Client: The target is a transcriptional regulator from Escherichia coli, possibly just one domain of it.

Target sequence: MKEGNSDYREKTLGVDIKSKILIPGCVSESVFDLLIELSSIHSKKIINALHDYLVLGVDRKTACGRYGASISYFSIALGRVFHTNQIVSQLIYHYQS

Starting binder: MSEEEEEELFRRLKRLLKKLNKVFERLEELYEKGEPGEEAEKLEKELRKLRKETMEVVEKFSS

Predicted starting complex, target first:
């Protein structure tokens, strides 16, 4: 069980205090660009679909359809982006502690 | 945590991140060619395993 501020932040935001989730439509252009680069994602179809989803808030089915992106690969790539974000969040938390 | 322990964790993290990149880049290649198949299935399993291992290392920085 987490203590003190950890529980409060997790309960209030629905996230672990040591990581920050990516909310579709709420990711800035700068954060998106860095996460794509750190994740080594190169497929333009998938990058465009991820941008529509994470930055613009377009649902994943519509975003993938626009660019002819495989929904299966989109899910794999999105998982990669989420994982990259978890790593970054945990390291930032480490250095702020 | 000592500086020696932290350096070892970074060394392990670097190795895991290189493996993650390699696995993911191969997956991307297979999907771009339209040939995911059995190789992609194996790589997806390896990707999940590597992600777990990576988070185990990362979480030790915060212990």
């Amino acid at each position: 069980m987490k203590e003190g501020n950890s529980d409060y932040r997790e309960k209030t935001l629905g996230v672990d205090i040591k990581s920050k989730i990516l909310i579709p439509g709420c990711v800035s252009e700068s954060v998106f660009d860095l996460l794509i680069e750190l994740s080594s994602i190169h497929s333009k179809k998938i990058i465009n679909a991820l941008h529509d989803y994470l930055v613009l808030g377009v649902d994943r089915k519509t975003a993938c359809g626009r660019y002819g992106a495989s929904i299966s690969y989109f899910s794999i790539a999105l998982g990669r982006v989420f994982h990259t974000n978890q790593i970054v969040s945990q390291l930032i938390y480490h250095y702020q502690s | 945590m000592s500086e020696e322990e932290e350096e070892e964790l970074f060394r392990r993290l670097k190795r895991l991140l290189k493996k993650l990149n390699k696995v993911f880049e191969r997956l991307e290649e297979l999907y771009e060619k339209g040939e995911p198949g059995e190789e992609a299935e194996k790589l997806e399993k390896e990707l999940r395993k590597l992600r777990k291992e990576t988070m185990e290392v990362v979480e030790k920085f915060s212990s």

Consultant: Every structure and outcome here comes from a computational prediction, and none has been tested experimentally.

Client: What does L20F+E25F+F61I do to the binder? Its L20 grazes target R80 and H83, E25 rests against target S40 and H42, and F61 lies on target L91 and H94, with a backbone hydrogen bond to H94.

Consultant: It gives a large predicted loss, and the binder has no reliable placement. Isoleucine may cover less of the target than the ring does, but any of the mutations could be responsible.

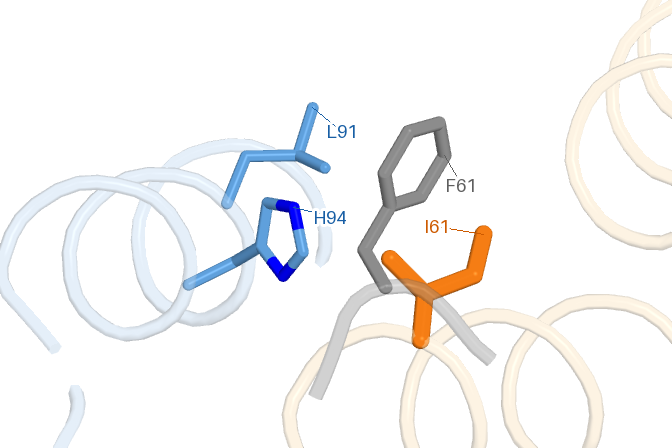
Binder F61I near target L91 and H94, with the old side chain gray, the new one orange and target residues blue. Only one of the repeated predictions is pictured each time, with dashes for its possible hydrogen bonds; the text counts only contacts that most of the models share.

Client: And M55V+F61H? Binder M55 leans on target H83 and Q86, while F61 covers target L91 and H94.

Consultant: The predicted loss is large, with no dependable complex. Valine has less reach than methionine and histidine is more polar than phenylalanine, so both could weaken the packing.

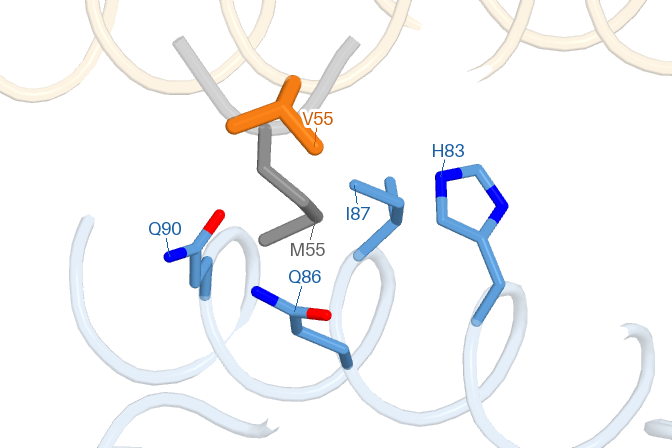
Binder M55V with target H83, Q86, I87 and Q90.

Client: What about E25Y+E32Y+R51L? Binder E25 touches target S40 and H42, E32 hydrogen-bonds to target S43, and R51 meets target H83 through packing and a backbone hydrogen bond.

Consultant: This variant suffers a large predicted loss, and its position is uncertain. Bulky rings may suit the target's polar loop around S43 poorly, though their effect can't be separated from the leucine's.

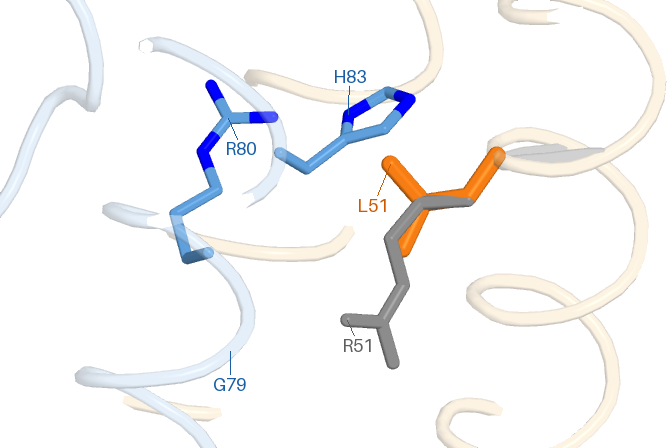
Binder R51L near target R80 and H83, laid onto the earlier design's pose.

Client: How does L20D fare alone? The binder's leucine only brushes target R80 and H83.

Consultant: It is a predicted loss. The aspartate forms a salt bridge with target R80, but binder R51 now sits near that same positive residue. Binder F24, E25 and E28 also lose packing against target S40, H42 and S43, respectively. The new charge pair apparently doesn't repay those costs.

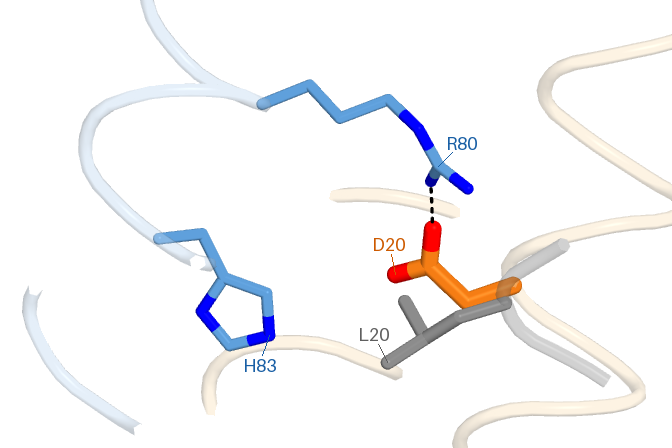
Binder L20D beside target R80 and H83.

Client: And F24D+E32N? Binder F24 nestles among target S40, I41, Y73, I76, A77 and R80, and E32 bonds to target S43.

Consultant: A large predicted loss follows, with no convincing pose. I suspect the cost of putting a small charged group into a largely hydrophobic patch, although E32N may contribute.

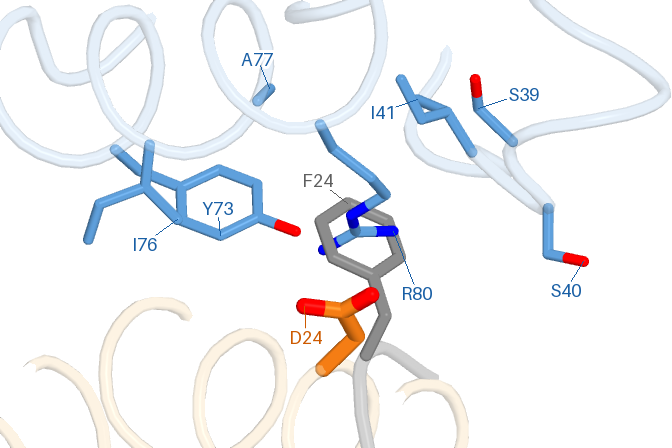
Binder F24D among target I41, Y73, I76, A77 and R80.

Client: What happens with R51Q? The binder's arginine lies against target H83 and makes a backbone hydrogen bond with it.

Consultant: That brings a predicted gain, and the variant becomes the best design so far. Glutamine keeps both interactions, while binder F24 loses contact with target S40, and binder E25 with target H42. The contacts don't explain the gain, but removing a positive charge near target R80 plausibly helps.

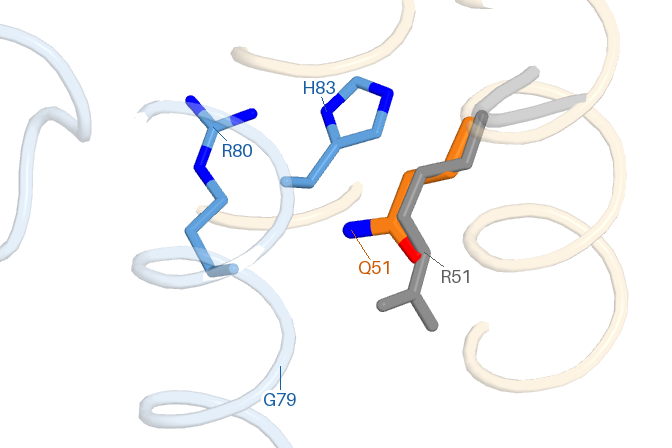
Binder R51Q with target G79, R80 and H83.

Client: Building on that, what about E44V+Q51P+E59H+S62R? Binder E44 touches target I76, Q51 holds target H83, E59 has no steady partner, and S62 hydrogen-bonds to target Q90.

Consultant: The prediction is a large loss, without a trustworthy arrangement. Proline is a natural suspect, since it lacks the backbone NH that the binder's second helix needs, but it isn't tested alone.

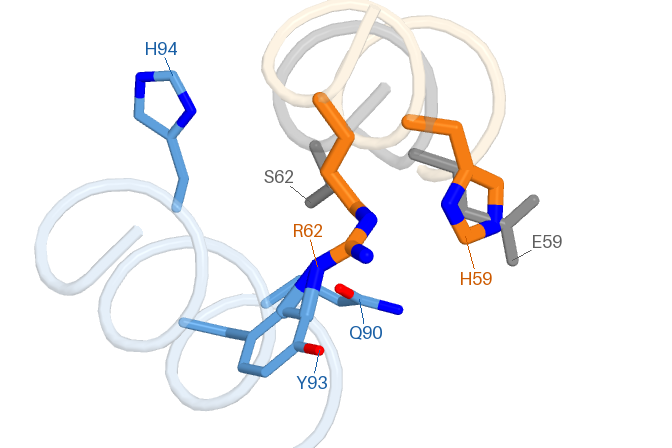
Binder S62R and E59H near target Q90, Y93 and H94.

Client: And E28K? Binder E28 hydrogen-bonds to the backbone of target H42 and S43 and to the H42 side chain, and packs against both residues and target Y73.

Consultant: This one mutation causes a large predicted loss and leaves the docking unresolved. A carboxylate can accept hydrogen bonds from backbone NH groups, whereas lysine's amine only donates, so the mutation probably removes an anchor on that loop.

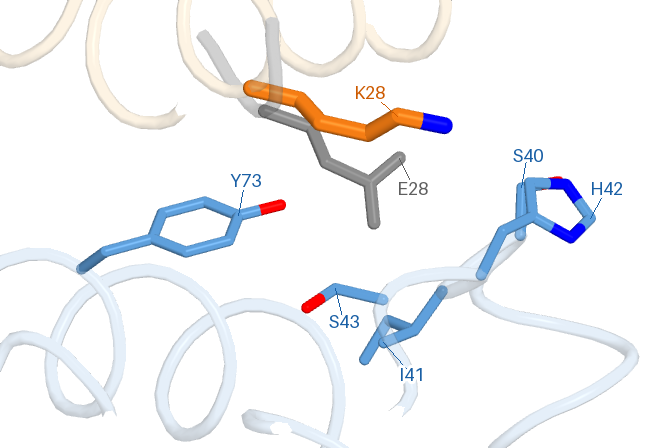
Binder E28K beside target H42, S43 and Y73.

Client: How about L20V+Y31E+Q51Y? Binder L20 skims target R80 and H83, Y31 lies against target Y73 and I76, and Q51 contacts target H83.

Consultant: Together they produce a large predicted loss, and no clear pose emerges. Glutamate seems a poor substitute for a ring against those hydrophobic side chains, though the other mutations may matter as much.

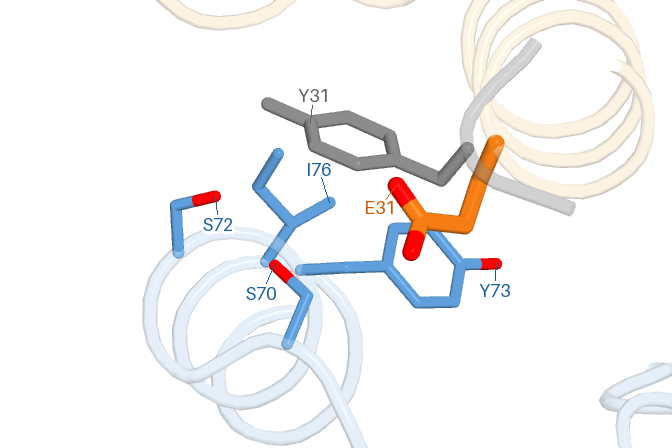
Binder Y31E near target Y73 and I76.

Client: What of L17R+F24S+E44A+E59L? Binder L17 grazes target I87, F24 fills the patch around target I41, Y73 and A77, E44 touches target I76, and E59 has no lasting contact.

Consultant: I see a large predicted loss, with the binder's location in doubt. Serine would leave much of the phenylalanine's space empty, which is one possible cause among several.

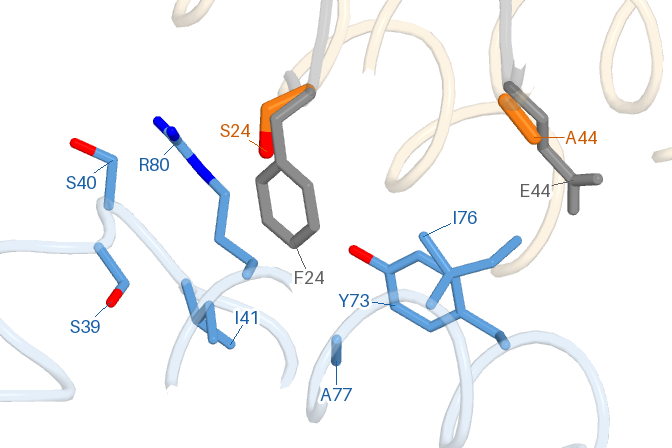
Binder F24S and E44A with target I41, Y73, I76, A77 and R80.

Client: And T54S+S62N? Binder T54 rests on target H83 and I87, and S62 hydrogen-bonds to target Q90.

Consultant: Here the predicted gain is large, making this the best design so far. Binder S54 hydrogen-bonds to target H83. Binder N62 keeps the bond to target Q90, adds bonds to the backbone of Q90 and H94, and packs against target Y93 and H94. Binder V58 also reaches target L91. An amide both donates and accepts hydrogen bonds, which may secure this end of the helix, but the mutations share the credit.

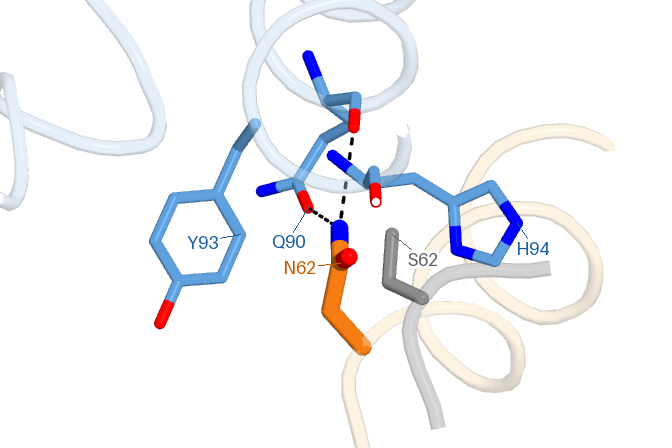
Binder S62N with target Q90, Y93 and H94.

Client: With those kept, what does L20I do? Binder L20 still makes only glancing contact with target R80 and H83.

Consultant: It leads to a large predicted loss. Isoleucine grazes the same residues, yet binder Q51 loses its backbone hydrogen bond with target H83, and binder V58 leaves target L91. Branching nearer the backbone may disturb how the binder's helices sit together, though the local contacts don't show a cause.

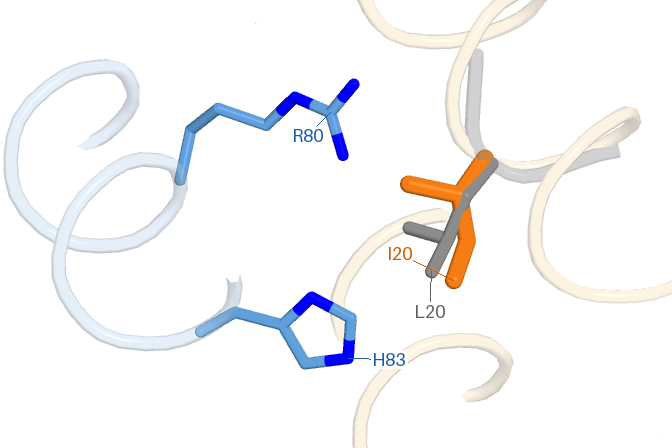
Binder L20I beside target R80 and H83.

Client: What about L17W+L20M+F24Y+E32F? Binder L17 brushes target H83, L20 brushes target R80 and H83, F24 sits in the patch around target A77, and E32 bonds to target S43.

Consultant: The result is a large predicted loss with no settled binding mode. The added bulk could cause crowding, and phenylalanine can't replace the glutamate's hydrogen bond.

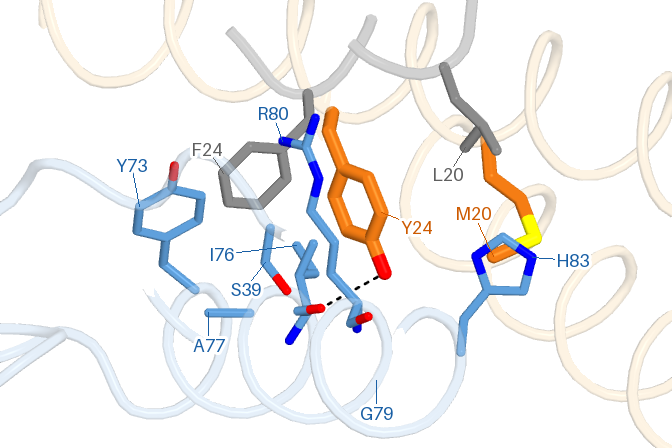
Binder F24Y and L20M near target Y73, I76, A77, R80 and H83.

Client: And F10Q+E44D+Q51N? Binder F10 just reaches target Y95, E44 touches target I76, and Q51 has its packing and backbone hydrogen bond with target H83.

Consultant: They amount to a large predicted loss. Binder Q10 and D44 keep the old contacts, but N51 touches target H83 without the hydrogen bond, and binder V58 slips off target L91. L20I loses the same interactions, so both variants may shift the second helix.

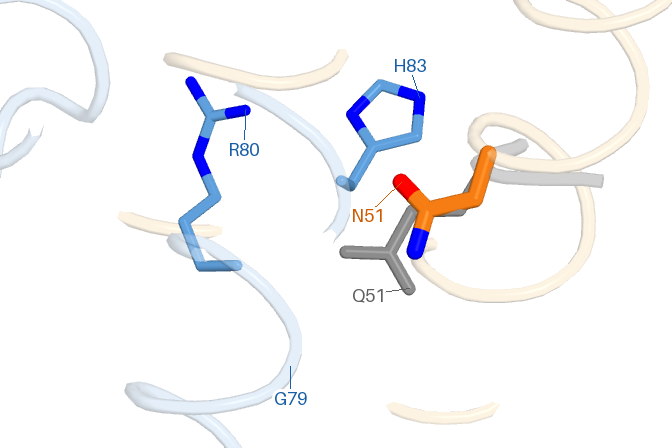
Binder Q51N with target G79, R80 and H83.

Client: How does F24I+E59R do? Binder F24 contacts target I41, Y73, I76, A77 and R80, while E59 now skims target Q90.

Consultant: It comes out as a large predicted loss, lacking a credible pose. Isoleucine is hydrophobic too, so this patch may need the ring's flat shape, although E59R clouds that inference.

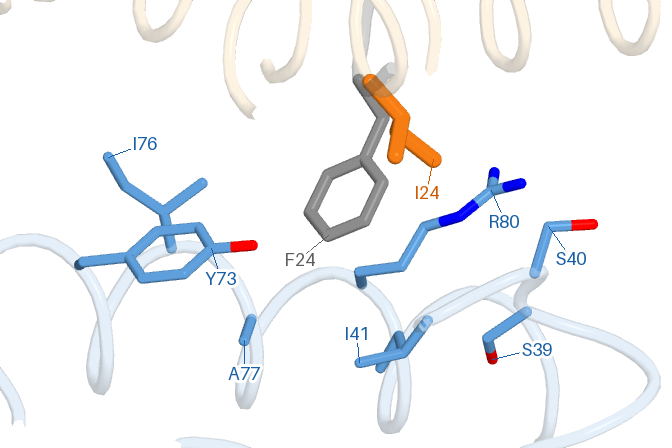
Binder F24I among target I41, Y73, I76, A77 and R80, laid onto the earlier design's pose.

Client: And E28N+Y31L+N62F? Binder E28 hydrogen-bonds to target H42, S43 and Y73, Y31 lies on target Y73 and I76, and N62 bonds to target Q90 and H94.

Consultant: That means a large predicted loss and an unreliable placement. Asparagine is shorter than glutamate and uncharged, and phenylalanine has no polar side-chain atoms, so both ends of the interface probably give up hydrogen bonds.

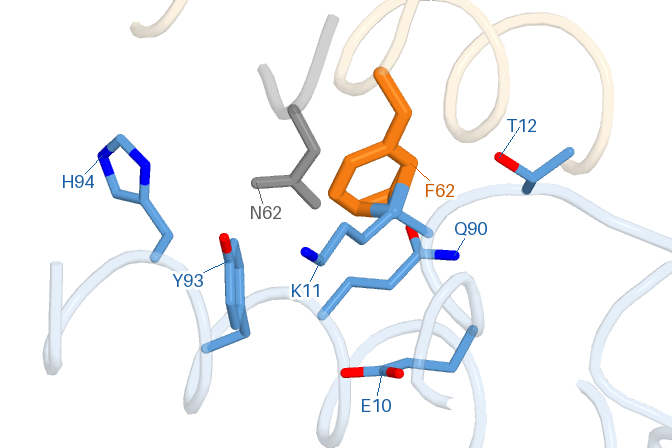
Binder N62F with target Q90, Y93 and H94.

Client: What about F10L+Y31I+E32D+Q51R? Binder F10 grazes target Y95, Y31 covers target Y73 and I76, E32 bonds to target S43, and Q51 sits against target H83.

Consultant: A large loss is predicted, with no well-defined complex. Q51R undoes an earlier gain, and the smaller replacements elsewhere may fall short of their partners.

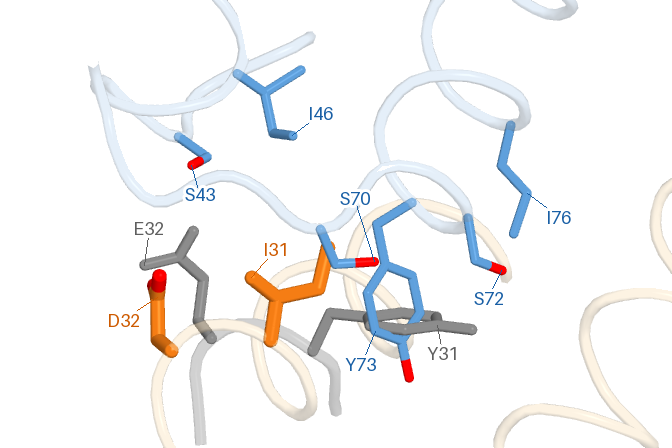
Binder Y31I and E32D near target S43, Y73 and I76.

Client: And N21R+K45R+R48Y? Binder N21 hydrogen-bonds to target R80, while K45 and R48 make no steady contact with the target.

Consultant: This variant earns a predicted gain and is now the best design so far. Binder R21 trades the hydrogen bond for packing against target S40, and R45 and Y48 remain without steady partners. Arginine's reach may help, but these contacts don't reveal which mutation is responsible.

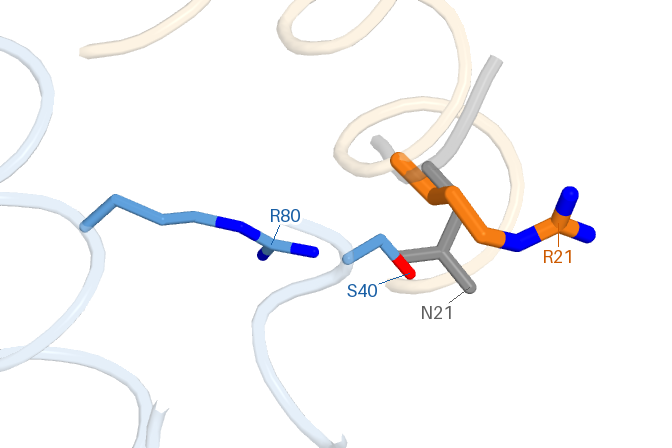
Binder N21R with target S40 and R80.

Client: On that design, what does E4A+E8R+E44T+V58A do? Binder E4 and E8 have no regular target contact, E44 touches target I76, and V58 packs against target I87 and Q90.

Consultant: It yields a predicted gain, so it takes over as the best design so far. Binder A4 and R8 stay out of steady contact, T44 still touches target I76, and A58 keeps only target Q90. Binder F10 now packs against target L91, while binder M55 leaves target H83. Alanine may let the helices settle differently, though no mutation is isolated.

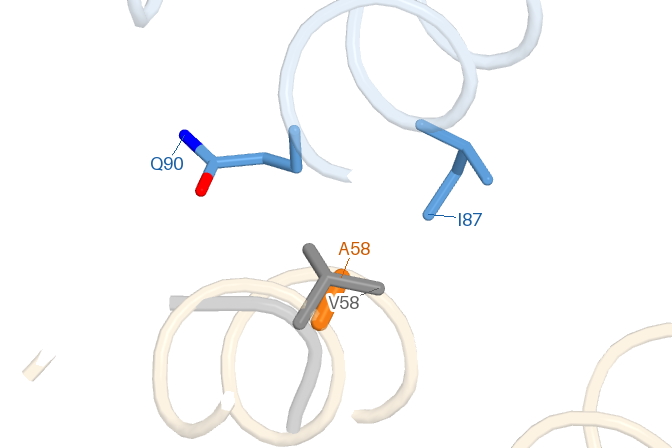
Binder V58A beside target I87 and Q90.

Client: Which design is best overall?

Consultant: That last variant, which carries E4A+E8R+N21R+E44T+K45R+R48Y+R51Q+T54S+V58A+S62N. It shows a large predicted gain over the start, and its modelled interface is confident.

Final binder: MSEAEEERLFRRLKRLLKKLRKVFERLEELYEKGEPGEEAEKLTRELYKLQKESMEVAEKFNS

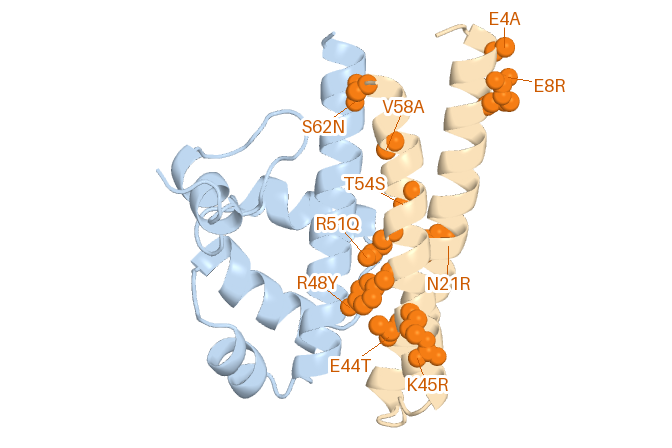
The whole final complex, with the target pale blue, the binder pale orange and side chains that differ from the start as orange spheres.

Client: So what does this target want from a binder?

Consultant: On the binder's first helix, the predictions favor a hydrogen-bond acceptor, E28, facing the target loop at H42 and S43, with binder E32 also bonding to S43. They favor aromatic rings beside it: binder F24 in the patch formed by target I41, Y73, I76, A77 and R80, and binder Y31 over target Y73 and I76. Of these positions, only 28 is tested alone.

On the second helix, they favor neutral polar residues, Q51 and S54, at target H83, and an amide, N62, at target Q90 and H94. Binder M55 packs along target Q86, I87 and Q90, a small A58 fits between, and binder F61 covers target H94. The evidence for S54, A58 and N62 comes from combined mutations.

The predictions argue against lysine at binder position 28, arginine at 51, and aspartate or isoleucine at 20, where leucine seems to matter despite its light contact with the target. Less certainly, they discourage replacing the rings at binder positions 24, 31 and 61 or putting proline in a helix. A new salt bridge offers no assurance of a predicted gain when the surrounding packing suffers.